Edits to a nanobody designed against halobacterial Hsp20

The target is the heat-shock protein Hsp20 from Halobacteria.

Target sequence: MTLREIGRSVGGAVLERIGRAASKVQESKPLPADVLESDDAYLVVFDAPGATGSDVQVRYADGAVLVRIDRFRDFREGYEMLFPGRGLSLDGRADLPADAVVDAEEASATLTEHGTLQVRVPKRTEQPTEADSQPAET

Starting nanobody, numbered sequentially like the target: QVKLEESGGGLVQAGGSLRLSCAASGSTSRLNNMGWFRQAPGKEREFVADISLSFSGPYYADSVKGRFTIYRDNYKNTVYLQMNSLKPEDTAVYYCNAREFGDRDGYWGQGTQVTVSS

Backbone model:
Amino acid sequence: MTLREIGRSVGGAVLERIGRAASKVQESKPLPADVLESDDAYLVVFDAPGATGSDVQVRYADGAVLVRIDRFRDFREGYEMLFPGRGLSLDGRADLPADAVVDAEEASATLTEHGTLQVRVPKRTEQPTEADSQPAET
Amino acid sequence: QVKLEESGGGLVQAGGSLRLSCAASGSTSRLNNMGWFRQAPGKEREFVADISLSFSGPYYADSVKGRFTIYRDNYKNTVYLQMNSLKPEDTAVYYCNAREFGDRDGYWGQGTQVTVSS
């Protein structure tokens, strides 16, 4: 214990602070996402590295798919954290096209084994038409 | 603000079934996820199952896949955990957890005891 305290007194404290700062920088950046469209759905694909299903929250609001990932560092017995550089609380947002009409209650999310989060948002099959919000011309 | 009430725990023989319920009350309109954790004596609390109240798509711990099913009612304020093929190692206090979007800790129930006897 005492020798570790001496060996870590300056360098270890600095590394830990730099790591926490790097973690916060990652947490401040939105998760990258692709938005795709088919005849019957939109598909949003987020990067979701290191997340399990319990870490993920997905929501549809204001014409956008919102994602929150709250992941954990798996601590292994016998190891000490020297540089906590990975962000743990990650956010993503993907706006769908402004004229999208979707059935959000039928949306689904799949976390792939490759670390992507795929959110499928079906289109409504019978759109409440609307000359309402976005005329087709310009 | 949000209160969670678990019910349905009890004593059951191995191979039996139980259904846990968790009802949320109070300011529930912002809840996004509800799920279950469990804690056996002398062990850390562990994840069991979770479900989004906005999307279908339940998630399970590997140790309970195929035996437990989490689902919600049409009101979205109550979730159930159907526990089938129970084993003595499922013995634990089961806690309901509900989280608003972006809130990692959320709200916790008082817990309900599940005891599986051999």

All structures and effects on binding reported here come from computation, not experiment.

Trial 1. The p.Asn32Arg variant is predicted to bind more loosely than the starting design. Asn32, in CDR1, grazes target Gln57, Val58 and Arg59, whereas the variant has no reliable pose. A long cation may fit poorly beside target Arg59. The edit is dropped.

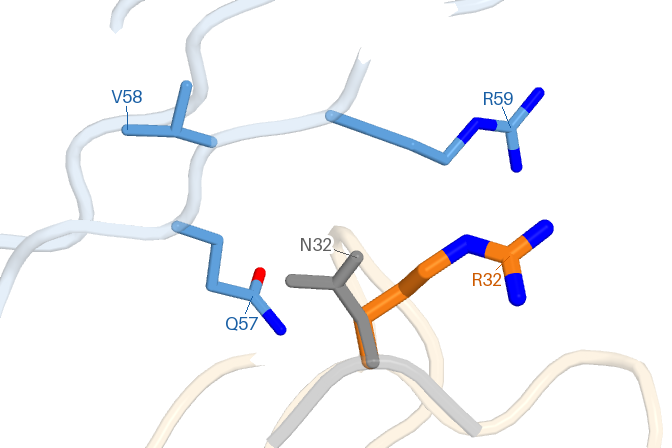
Edit p.Asn32Arg, overlaid on the earlier pose, with the old side chain gray, the new one orange and target Gln57, Val58 and Arg59 blue. In every panel, a dashed line is a polar contact in that particular model; the text follows the consensus of the predictions, so the two can differ.

Trial 2. For predicted binding, p.Ser56Gly is beneficial. In CDR2, Ser56 lightly touches target Ala107, Ser108 and Ala109, while glycine brushes only Ala109. These contacts do not explain the gain. The variant becomes the running best.

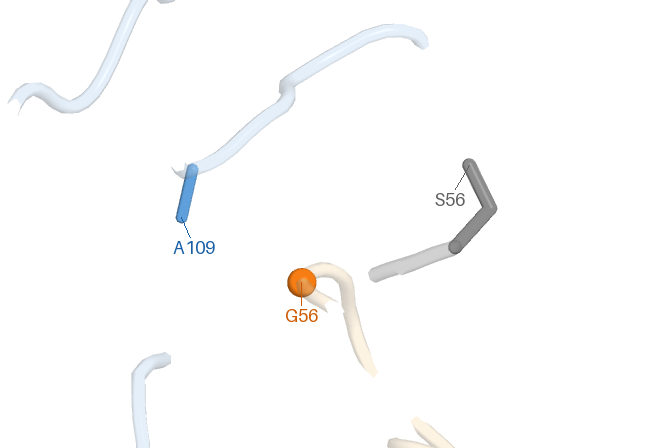
Edit p.Ser56Gly beside target Ala109, with the old binder overlaid on the new pose.

Trial 3. The pair p.Tyr59His/p.Arg99Pro is flagged for a large predicted affinity loss. Tyr59 in CDR2 rests on target Gly53, and Arg99 in CDR3 on target Gln57; the variant cannot be placed with confidence. Proline may distort CDR3, but the two effects are inseparable. Neither edit is kept.

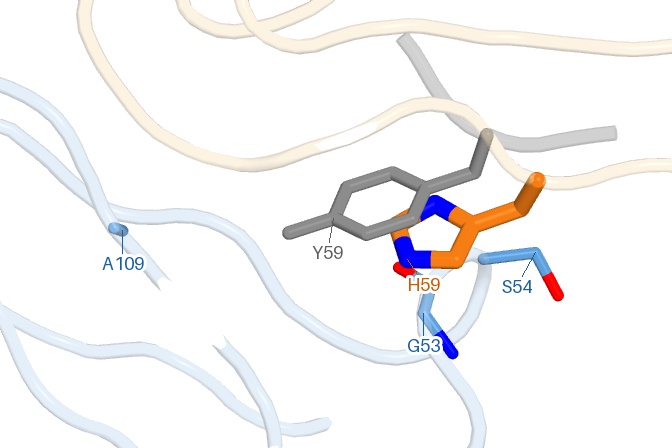
Edit p.Tyr59His near target Gly53, Ser54 and Ala109.

Trial 4. The computed effect of p.Gly57Phe, judged against the running best, is a reduction in binding. The new CDR2 ring packs against target Ala109, which glycine only grazes, but binder Phe55 loses target Tyr60, Ser108 and Val119. In this setting, the ring appears to cost more packing than it adds. Gly57 stays.

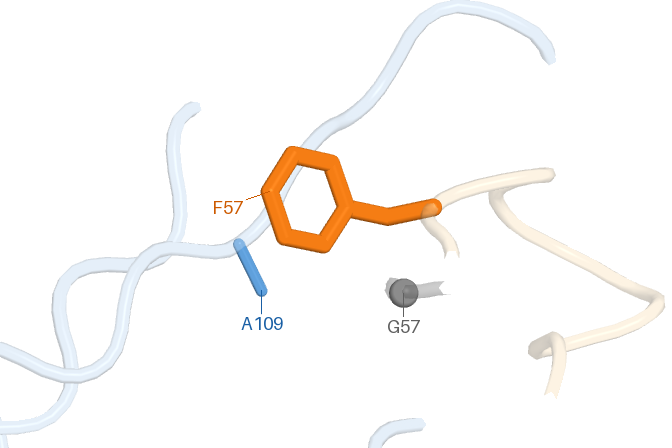
Edit p.Gly57Phe beside target Ala109.

Trial 5. According to the prediction, p.Gly56Arg/p.Arg104Phe binds worse than the running best. Arg56 gains a salt bridge to target Glu106. In CDR3, Phe104 lies against target residues including Arg68, Ile69 and Asp70, but lacks arginine's salt bridge to Asp70 and hydrogen bonds to Ser89 and the Arg71 backbone. Binder Asn33 also loses its hydrogen bond to target Gln57. The polar losses may outweigh the gains, and both edits are discarded.

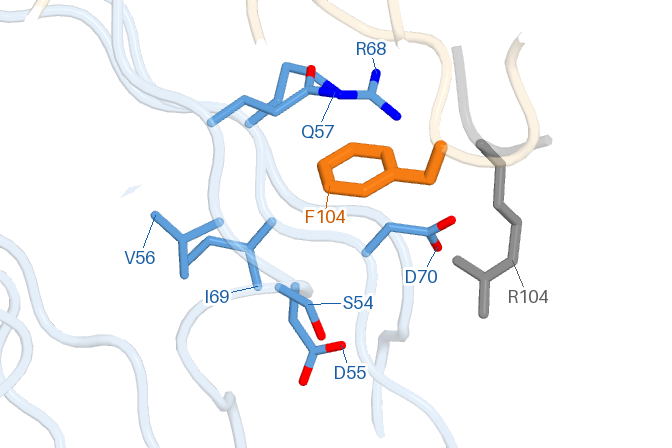
Edit p.Arg104Phe among target residues including Gln57, Arg68, Ile69 and Asp70.

Trial 6. In the model, p.Ser52Met/p.Gly57Phe strengthens binding. In CDR2, Ser52 only skims target Val58, whereas Met52 packs against target Gln57. Phe57 covers target Ser108 and Ala109, and framework Lys76 gains a salt bridge to target Glu105, although binder Phe55 and Phe101 shed some packing. Since Phe57 alone is unfavorable in trial 4, Met52 makes the difference, either itself or by helping seat the ring. Both edits carry forward.

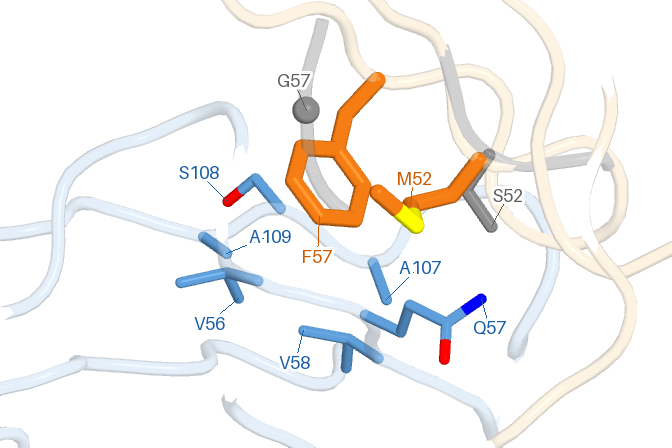
Edits p.Ser52Met/p.Gly57Phe near target Val56 to Val58 and Ala107 to Ala109, with the old binder overlaid on the new pose.

Trial 7. The p.Phe55Asn/p.Arg104Glu variant is expected to bind far more loosely than the running best, and has no dependable pose. Asparagine removes a CDR2 ring that contacts target Val58, Arg59, Tyr60 and Ala107. Glutamate puts a negative charge where arginine pairs with target Asp70. Either could be responsible, and neither is retained.

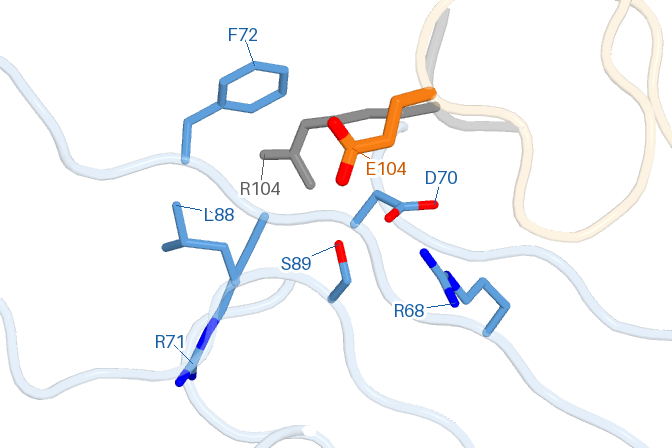
Edit p.Arg104Glu, overlaid on the earlier pose, near target Arg68, Asp70, Arg71 and Ser89.

Trial 8. For modelled binding, p.Asn32Phe is strongly detrimental. Asparagine's light contact with target Gln57, Val58 and Arg59 gives way to an uncertain pose. Together with trial 1, this suggests little room for a large side chain, charged or not. Asn32 stays.

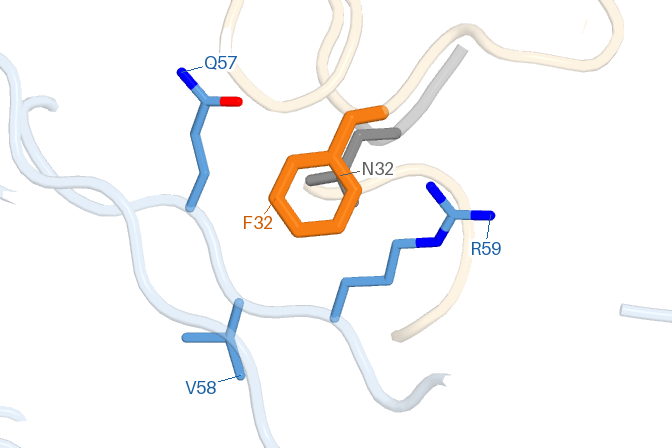
Edit p.Asn32Phe beside target Gln57, Val58 and Arg59.

Trial 9. The pair p.Phe55Ile/p.Tyr59Thr is flagged for a predicted affinity gain. Ile55 keeps target Val58, Arg59 and Ala107 and exchanges Tyr60 for Ser108, while Thr59 still rests on target Gly53. Binder Gly56 now forms backbone-to-backbone hydrogen bonds with target Ala107 and Ala109. Phe57 leaves target Ser108 and sits among Val56, Val58, Ala109, Thr110, Leu111 and Leu117. The smaller side chains may let CDR2 settle closer, offsetting the loss of the binder's Lys76 salt bridge. Both edits are adopted.

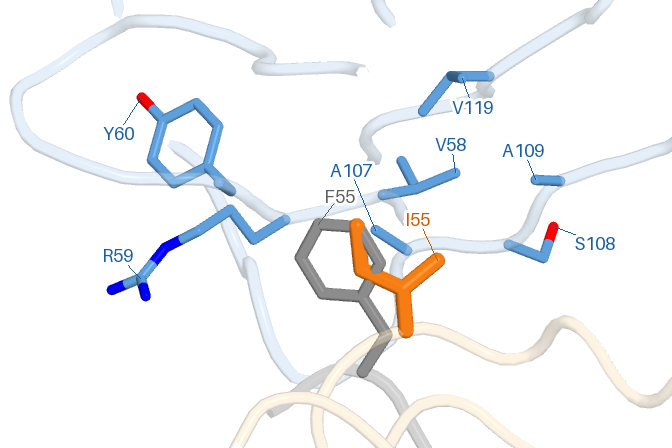
Edit p.Phe55Ile near target Val58 to Tyr60, Ala107 to Ala109 and Val119.

Trial 10. The computed effect of p.Phe57Tyr is a large reduction in binding. Of phenylalanine's target partners, tyrosine keeps only Ala109, and binder Gly56 loses its backbone hydrogen bonds. A new hydrogen bond from binder Asn32 to the target Val58 backbone does not compensate. The mostly nonpolar site probably cannot accommodate the hydroxyl. Phe57 stays.

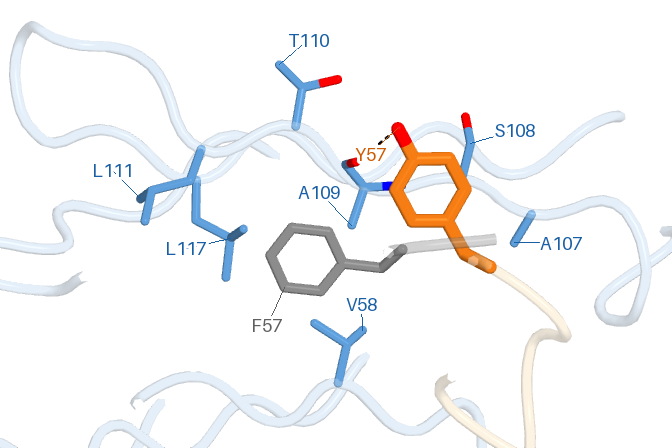
Edit p.Phe57Tyr near target Val58, Ala109, Thr110, Leu111 and Leu117.

Trial 11. According to the prediction, p.Phe57Trp/p.Arg104Phe binds worse than the running best. Trp57 hydrogen-bonds to the target Ala109 backbone but loses Thr110, Leu111 and Leu117, and the backbone bonds of binder Gly56 disappear. Phe104 lies against target Arg68 and Asp70 without arginine's polar links. An oversized ring and a missing charge may both contribute. Neither edit is kept.

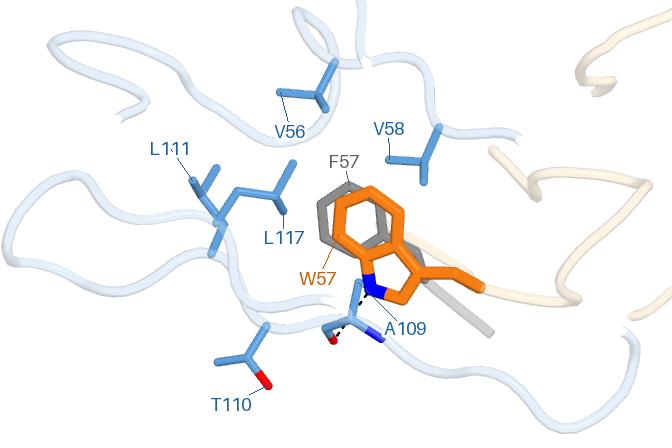
Edit p.Phe57Trp near target Val56, Val58, Ala109, Leu111 and Leu117.

Trial 12. In the model, p.Ser54Asn/p.Gly56Ser tightens binding. In CDR2, Ser54 skims target Ala104 and Glu105, and Asn54 only Ala104. Ser56 preserves the backbone bonds and adds packing against target Ser108, while binder Lys76 regains target Glu105. Serine, disfavored in trial 2, may suit the reseated loop, though its effect is not isolated. Both edits carry forward.

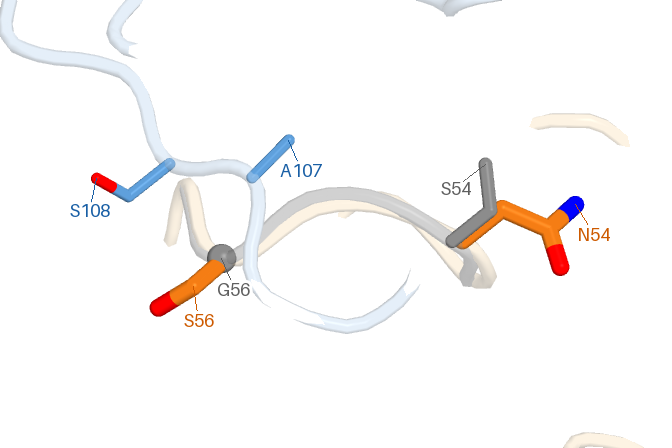
Edits p.Ser54Asn/p.Gly56Ser near target Ala107 and Ser108.

Trial 13. The p.Thr28Ile variant is expected to bind on par with the running best. Neither side chain at this CDR1 position makes lasting contact with the target, which probably explains the indifference. Thr28 stays.

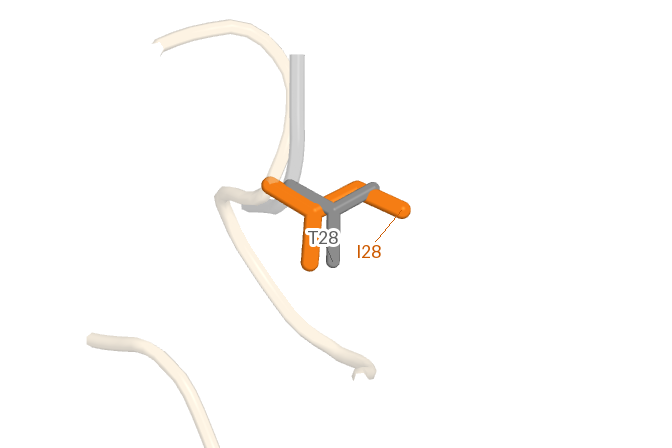
Edit p.Thr28Ile, with no target residue close enough to draw.

Trial 14. For predicted binding, p.Ser56Asp/p.Thr59Leu is detrimental. Asp56 retains serine's contacts, but Leu59 merely grazes target Gly53 and Val56, where threonine packs against Gly53. Binder Phe47 and Arg99 gain contacts to target Gly53 and Ser54, respectively. Looser packing or the cost of partly burying a carboxylate could account for the loss. Both edits are dropped.

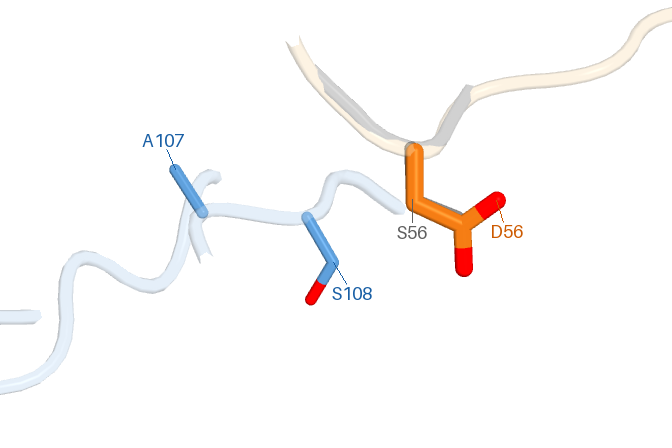
Edit p.Ser56Asp beside target Ala107 and Ser108.

Trial 15. The pair p.Leu53Lys/p.Asp103Ser is flagged for a large predicted affinity loss. CDR2 position 53 has no stable target contact with either residue, and serine gives up only the light touch of CDR3 Asp103 on target Gln57. Elsewhere, binder Lys76 loses target Glu105, and binder Arg99 trades target Gln57 for Ser54. The direct contacts do not explain so large a drop; altered loop shape might. Neither edit is retained.

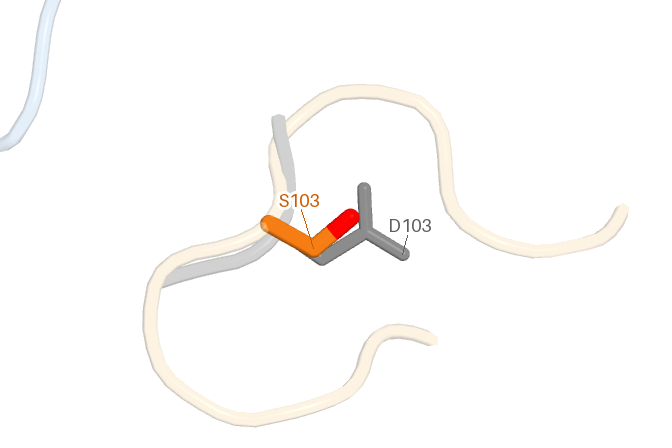
Edit p.Asp103Ser, with the old binder overlaid on the new pose and no target residue close enough to draw.

The overall best is the trial 12 design, which has a confidently modelled interface and is predicted to bind far better than the start. It carries p.Ser52Met/p.Ser54Asn/p.Phe55Ile/p.Gly57Phe/p.Tyr59Thr, with position 56 restored to serine.

Final sequence: QVKLEESGGGLVQAGGSLRLSCAASGSTSRLNNMGWFRQAPGKEREFVADIMLNISFPTYADSVKGRFTIYRDNYKNTVYLQMNSLKPEDTAVYYCNAREFGDRDGYWGQGTQVTVSS

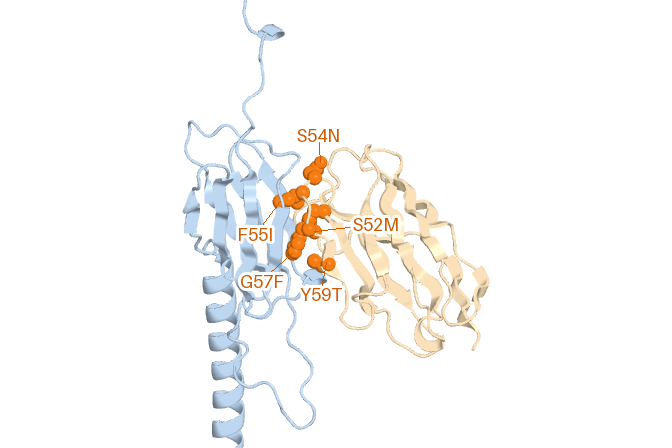
The final complex, with the target pale blue, the binder pale orange and side chains that differ from the start as orange spheres.

Against this target, the predictions favor a close-fitting CDR2. Binder Phe57 occupies the nonpolar site around target Val56, Val58, Leu111 and Leu117, in combination with flexible Met52, branched hydrophobic Ile55 and compact Thr59. A small, neutral residue at binder position 56 accompanies backbone pairing with target Ala107 and Ala109.

Outside CDR2, the favored design hydrogen-bonds to target Gln57 through Asn33 and the backbones of Glu100 and Gly102, and lays aromatic Phe101 across target Gln57 to Arg59 and Leu66 to Arg68. Positive charges at binder positions 76 and 104 meet target Glu105 and Asp70.

The predictions disfavor bulk at binder position 32 and a hydroxyl on the position 57 ring. On the weaker evidence of paired edits, they also argue against Trp57, a charge at 56, replacing Arg99 with proline, removing Arg104, and changing Leu53 and Asp103 together.